Biochemist: What is the target?

Structural biologist: A Pseudomonadota protein containing a terminase large subunit gp17-like C-terminal domain.

Biochemist: Its sequence is: MSLVEFERAFFAGVDIGQVQDNTTVAIVERIRPRPATGLHHGLLPVAKEEAAAMPTKLQLRHLERLPLGMAYPDQVETLRELLTRPQIRDVQTFLDATGVGLGPFQMLRKAGVRDLHAIKITGSVGAAKEVPGGWNVGKAELVNAVQIEMQTGRLGTSMKIPHVGQLVHELRNFRARQSPSGSLSFNAREGQHDDLVLAVAYAVFGALRPSPVTHLDVRFAA

Our starting minibinder, 83 residues long, is: MKTLFEIAKILYEDDDLTYEELKKEVEESFKSDEYSPLSDKQKQYILDEFRFTYYHKKYNKGGISYDELEELKYNIELLIELD

Co-folded model of the target and the binder:
């Protein structure tokens, strides 16, 4: 009998571009240990203790750059096809809908992509704020979360995923500009791309929300 | 002394390994000259990777896959290089 099971959920982050920057999509799997519930919803005290001793793991599962110059309707169809795949059918998708992303966001919603959340990037200091249809969040909070999760090993990746080397490079550039007071310089685009980091950051942001959106990966061994 | 990557392979292959045995091997590996530059924080983060992988193998039906072994090894490599 297994004492622990793993709750698995998928979170996508999308950073919309076109001519100057690629549209980038990242998918992160959240793997959360939980006490096994069994058929009768009973929980063993030792199972609660064992599950609580383990961290939640985030694992990068997909990272893709769409071609430069792809028209928005074609980008939307490509994203819709990805986000509706059976393997991730309950994915929660986070997309910056503030600027050029607003149109594609509305097109994806109209096309029937479920669980789509708008990110509005603010300059404000403070905690992210849930609003109708999405979240207001500072860019520093988004990038810092990725940096922390990777530095602690809680965000994993794989050599099989394209662009991982470039992702690590982009993250190092952000780290080099952080001030001693914790203020972040947002000069990464001054000669560096940040589309990979932002896409991953939106997915990680979604994965770290206290929202009760879960898919249980129940493993019950008799 | 075993390298961290040799220990990862042992974790993948040995279904009878206990967590305390795994932890002991990792801590002994940290004593080698190869890993002497690692900070206490890096050592703890690497141990946490092994801990997650151990319990994932223990409670995940079918254990861990070869791809998951390679994921562990790559994440250890990044943790050694970061900070």
């Amino acid at each position: 009998m297994s004492l622990v099971e793993f709750e698995r959920a998928f979170f996508a982050g999308v950073d919309i571009g076109q001519v100057q920057d690629n549209t980038t999509v990242a998918i992160v799997e959240r793997i959360r240990p939980r006490p096994a519930t069994g058929l009768h919803h009973g929980l063993l005290p030792v199972a609660k203790e064992e599950a609580a001793a383990m961290p939640t793991k985030l694992q990068l599962r997909h990272l893709e750059r769409l071609p430069l110059g792809m028209a928005y309707p074609d980008q939307v169809e490509t994203l819709r096809e990805l986000l509706t795949r059976p393997q991730i059918r309950d994915v929660q998708t986070f997309l910056d809908a503030t600027g050029v992303g607003l149109g594609p966001f509305q097109m994806l919603r109209k096309a029937g992509v479920r669980d789509l959340h708008a990110i509005k990037i603010t300059g404000s200091v403070g905690a992210a704020k849930e609003v109708p249809g999405g979240w207001n969040v500072g860019k520093a909070e988004l990038v810092n979360a990725v940096q922390i999760e990777m530095q602690t090993g809680r965000l994993g990746t794989s050599m099989k995923i394209p662009h991982v080397g470039q992702l690590v490079h982009e993250l190092r550039n952000f780290r080099a500009r952080q001030s001693p007071s914790g203020s972040l310089s947002f000069n990464a685009r001054e000669g560096q791309h940040d589309d990979l980091v932002l896409a991953v950051a939106y997915a990680v942001f979604g994965a770290l929300r206290p929202s009760p959106v879960t898919h249980l990966d129940v493993r019950f061994a008799a | 002394m075993k390298t961290l990557f040799e220990i990862a392979k042992i974790l993948y292959e040995d279904d009878d390994l206990t967590y305390e045995e795994l932890k002991k091997e990792v801590e002994e590996s940290f004593k080698s000259d190869e890993y002497s530059p690692l900070s206490d924080k890096q050592k703890q983060y690497i141990l946490d990777e092994f801990r997650f992988t151990y319990y994932h193998k223990k409670y995940n039906k079918g254990g861990i896959s070869y791809d998951e072994l390679e994921e562990l090894k790559y994440n250890i490599e990044l943790l050694i290089e970061l900070d």

Where does it sit?

Structural biologist: Binder helix 3 lies against target residues including F6, I31 and K57, while helix 4 runs along M150 to R172. Every structure and binding outcome here is an in silico prediction, not a measurement.

Biochemist: Is the variant with binder substitutions Y74->F and D83->N worth pursuing?

Structural biologist: Yes, it's predicted to bind better and becomes the parent. On helix 4, F74 keeps tyrosine's packing against target T157, S158, M159 and V164, so the hydroxyl seems dispensable. The terminal D83 grazed target R175; N83 has no stable partner. These contacts don't explain the gain.

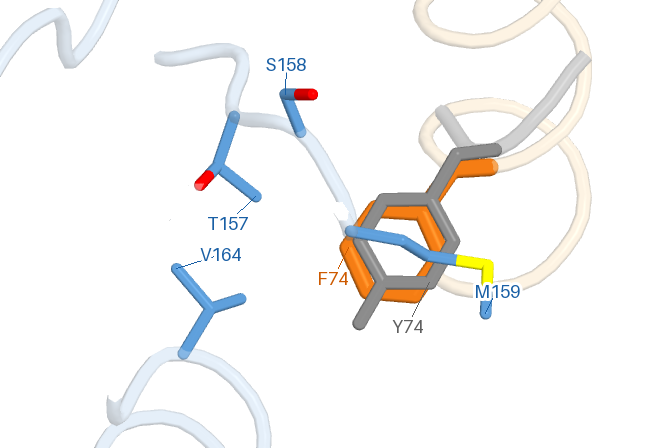
Binder Y74->F beside target T157, S158, M159 and V164, with the old side chain gray, the new one orange and the target blue. The close-ups each come from a single predicted structure, whose polar contacts are dashed; the text follows the consensus of the predictions, so the two can differ.

Biochemist: True or false: Y45->Q with R51->I, in helix 3, would cost binding.

Structural biologist: True, much predicted binding is lost. Q45 still rests on target T152, but I51 cannot make arginine's hydrogen bond to the target A53 backbone, and binder L78 leaves target V168. Either substitution could be responsible.

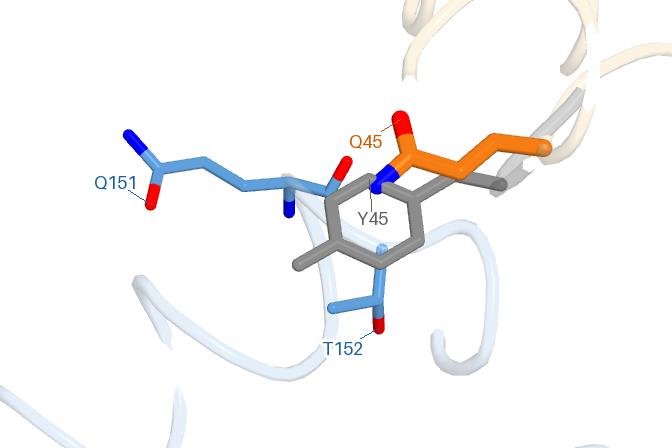
Binder Y45->Q beside target Q151 and T152.

Biochemist: Briefly, what is the expected effect of N75->D with L82->F?

Structural biologist: Expected to diminish binding greatly, with no reliable placement on the target. In the parent's helix 4, N75 hydrogen-bonds to the target T157 backbone and L82 packs against target M150. Aspartate loses the amide donor, and phenylalanine may be too bulky.

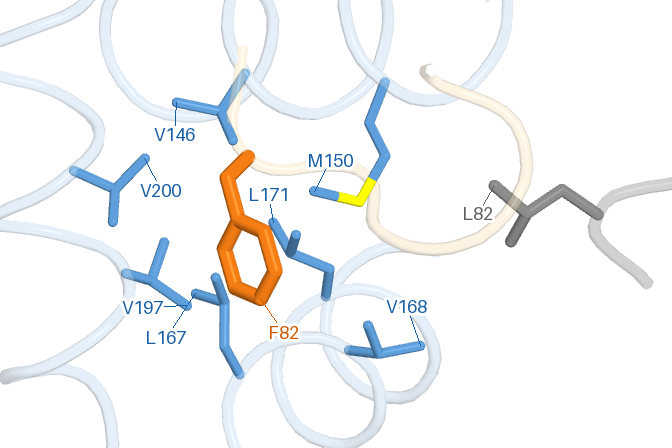
Binder L82->F overlaid on the parent's pose, near target M150, L167, V168 and L171.

Biochemist: What's the likely effect of L78->A with L79->N?

Structural biologist: Likely a large loss in binding, and the pose becomes uncertain. These helix 4 leucines cover target V168 and T152/G153, respectively. Shrinking one and making the other polar probably strips away useful hydrophobic surface.

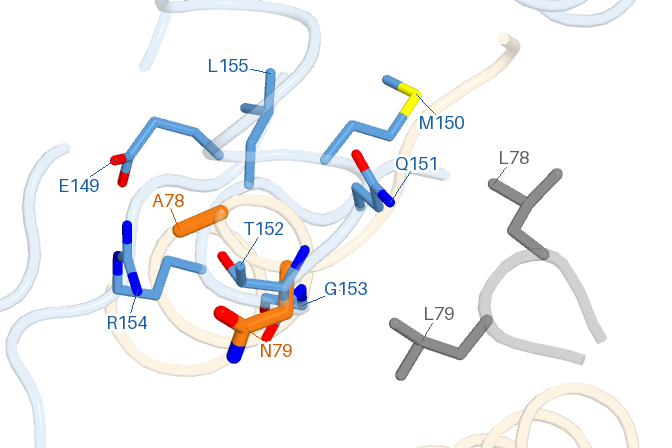
Binder L78->A and L79->N overlaid on the parent's pose, near target M150, T152 and G153.

Biochemist: Is F74->L with L82->Y worth pursuing?

Structural biologist: No, it's predicted to bind far worse, without a dependable pose. Leucine may underfill the space F74 occupies beside target M159 and V164, while tyrosine brings bulk and a hydroxyl to the contact with target M150.

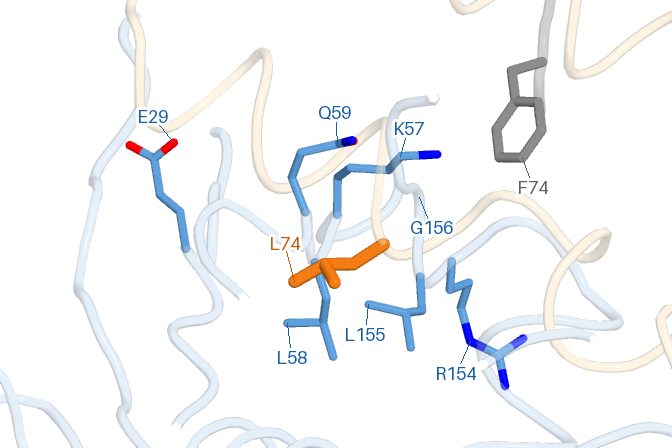
Binder F74->L overlaid on the parent's pose, with target K57, Q59, L155 and G156.

Biochemist: True or false: E49->W with H56->V, in helix 3, would cost binding.

Structural biologist: True, the predicted loss is large. W49 trades a salt bridge with target K57 for packing on K57, G153 and G156, plus a hydrogen bond to G153's backbone. V56 still touches target F6 but loses histidine's hydrogen bond to target R8. The added packing apparently doesn't compensate.

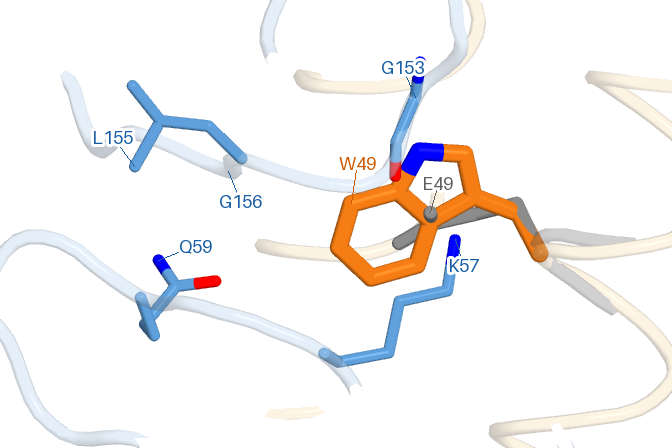
Binder E49->W beside target K57, G153 and G156.

Biochemist: What effect is expected from E49->N with K73->L?

Structural biologist: Expected to enhance binding, so this becomes the parent. N49 replaces the salt bridge to target K57 with a hydrogen bond and nestles against target G153, suggesting a neutral amide suffices. Position 73, in helix 4, has no lasting target contact either way. Binder L82 gains a backbone hydrogen bond to target Q151, while L79 leaves G153. Neither substitution can take sole credit.

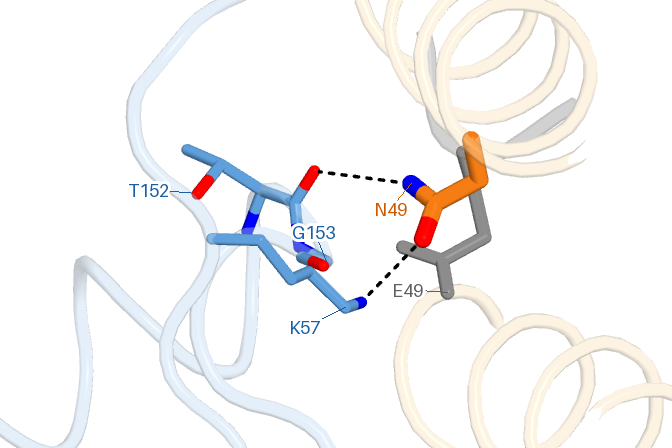
Binder E49->N beside target K57, T152 and G153.

Biochemist: What's the likely effect of H56->I with E81->Y?

Structural biologist: Likely a steep loss in binding, with no convincing complex. Both positions face target arginines: H56 hydrogen-bonds to R8, and helix 4's E81 forms a salt bridge with R172. Isoleucine cannot make that hydrogen bond, and tyrosine lacks the charge.

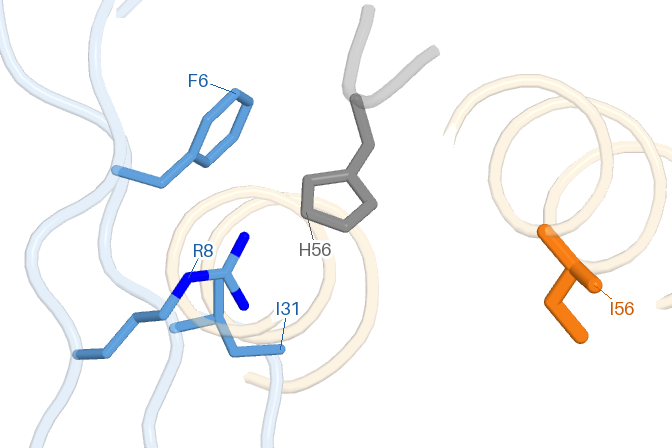
Binder H56->I overlaid on the parent's pose, near target F6, R8 and I31.

Biochemist: Is Y59->W with N75->H worth pursuing?

Structural biologist: No, predicted binding is much weaker. In helix 3, Y59 lay on target S2, L3 and V4 and hydrogen-bonded to target E50; W59 shifts to V4, E5 and F6 without that bond. H75 bonds to the target backbone at G153 instead of T157. Binder L79 and L82 lose their packing, suggesting the larger residues displace helix 4.

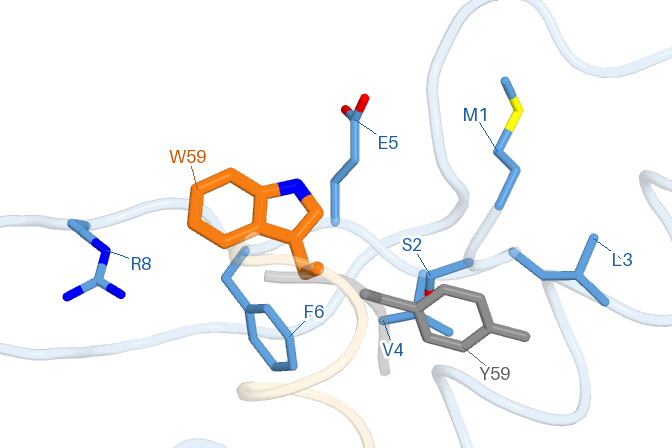
Binder Y59->W beside target S2, L3, V4, E5 and F6.

Biochemist: True or false: R51->D with N75->D would cost binding.

Structural biologist: True, predicted binding falls sharply and no pose is trustworthy. R51 only skims target A53 and M54 in this parent. Losing N75's amide at the target T157 backbone is a plausible cause, since both D75 variants fare badly, though neither isolates it.

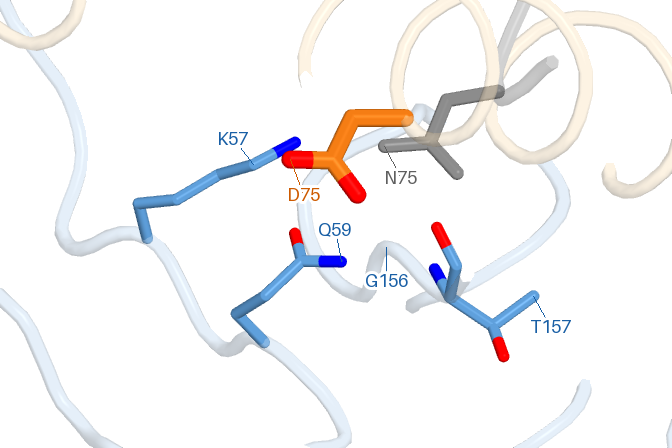
Binder N75->D overlaid on the parent's pose, near target K57, Q59, G156 and T157.

Biochemist: In short, what is expected of R51->I with Y59->W?

Structural biologist: Expected to diminish binding substantially. I51 picks up target P55, but W59 again loses the bond to target E50, moving onto E5, F6 and G42. Binder Y55 and K58 reach target L44, while N49 leaves target G153. The new contacts may reflect a shifted, poorer fit.

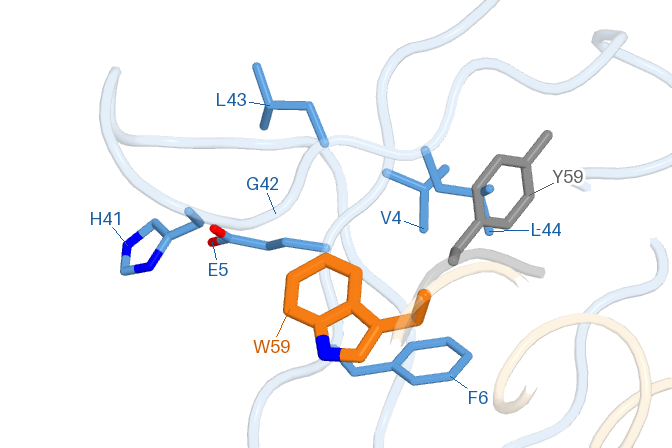
Binder Y59->W beside target E5, F6, G42 and L44.

Biochemist: What's the likely effect of L79->E with L82->N?

Structural biologist: Likely a major loss in binding; the model can't settle on a complex. The leucines pack against target T152 and M150, respectively, where charged or polar replacements would probably be costly to bury.

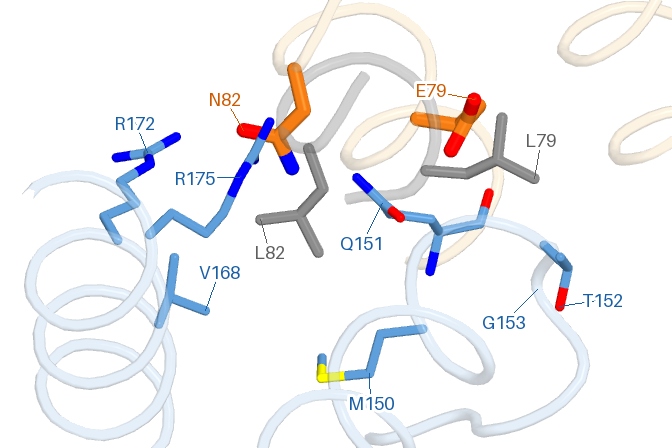
Binder L79->E and L82->N overlaid on the parent's pose, near target M150, Q151 and T152.

Biochemist: Is N60->R with L82->S worth pursuing?

Structural biologist: No, it's predicted to bind far worse, and its placement is unclear. N60, in the loop after helix 3, hydrogen-bonds to target R8, which might repel an arginine. Serine offers little to replace leucine against target M150.

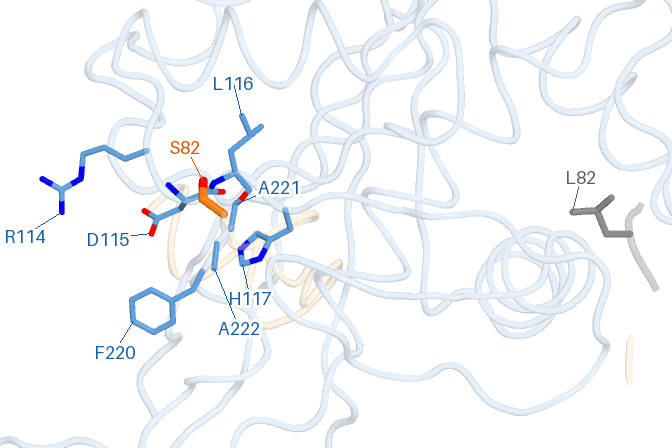
Binder L82->S overlaid on the parent's pose, with target R114, D115, L116 and H117.

Biochemist: True or false: F74->M with N83->L would cost binding.

Structural biologist: True, predicted binding drops, though less drastically. Of the ring's target partners, M74 retains only M159. In this parent, N83 packs on target Q151 and hydrogen-bonds to its backbone; L83 merely brushes it. Both losses could contribute.

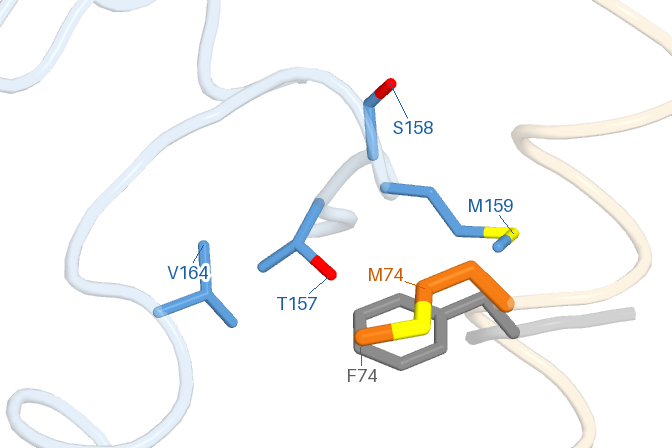
Binder F74->M beside target T157, S158, M159 and V164.

Biochemist: What is the expected effect of H56->Y with N83->D?

Structural biologist: Expected to diminish binding severely, leaving no credible pose. Tyrosine may not fit histidine's place against target F6 and R8. Aspartate removes the amide at target Q151, but the starting design had D83 and docked, which points tentatively to Y56.

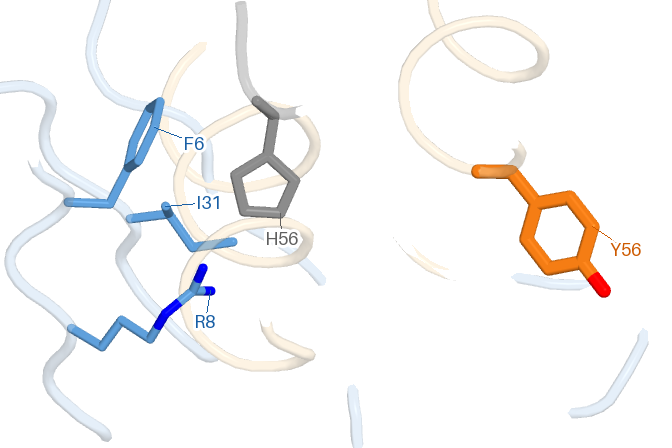
Binder H56->Y overlaid on the parent's pose, near target F6, R8 and I31.

Biochemist: What's the likely effect of F52->L with L79->A?

Structural biologist: Likely a large loss in binding, with the docking unresolved. Helix 3's F52 lies against target F6, I31 and K57, and L79 against target T152. Smaller side chains probably leave gaps under both helices.

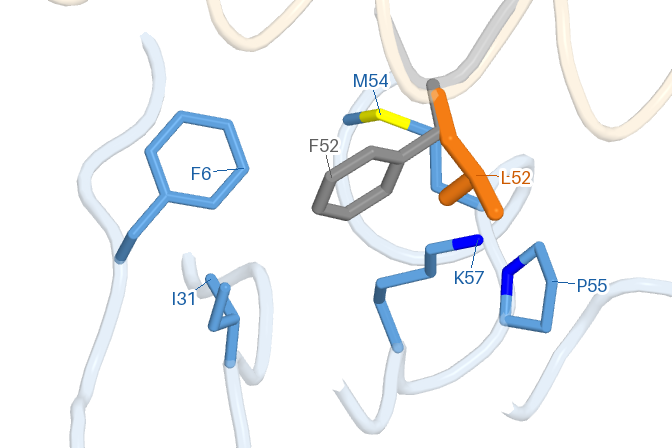
Binder F52->L overlaid on the parent's pose, near target F6, I31 and K57.

Biochemist: Which design comes out best?

Structural biologist: The one carrying E49->N, K73->L, Y74->F and D83->N, with a confidently modelled interface and better predicted binding than the start: MKTLFEIAKILYEDDDLTYEELKKEVEESFKSDEYSPLSDKQKQYILDNFRFTYYHKKYNKGGISYDELEELLFNIELLIELN

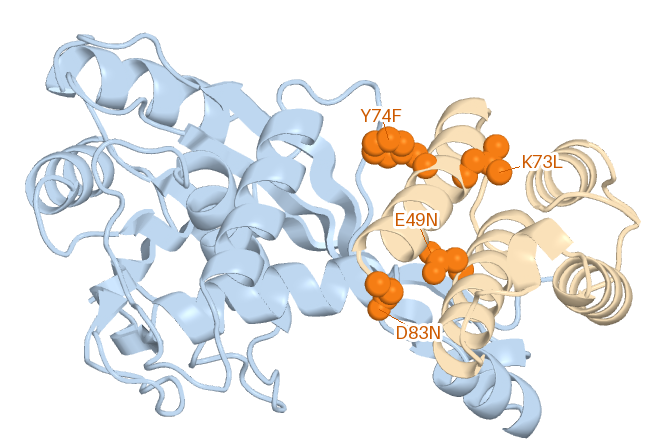
The final complex, with the target pale blue, the binder pale orange and side chains differing from the start as orange spheres.

Biochemist: So what does this target want from a binder?

Structural biologist: Substitutions came in pairs, so individual preferences are inferred. The predictions favor a nonpolar core: phenylalanine at binder 52 against target F6 and I31, phenylalanine at 74 against M159 and V164, and leucines at 78, 79 and 82 against V168, T152 and M150.

Around it, they favor hydrogen bonders: binder N49 to target K57, H56 and N60 to R8, Y59 to E50, N75 to the T157 backbone and N83 to the Q151 backbone. Binder D67, E71 and E81 supply negative charges for target K160, R61 and R172, though the first two were never varied.

They disfavor shrinking the core residues or making them polar, aromatics at 82, tryptophan at 59, and replacing H56 or N75.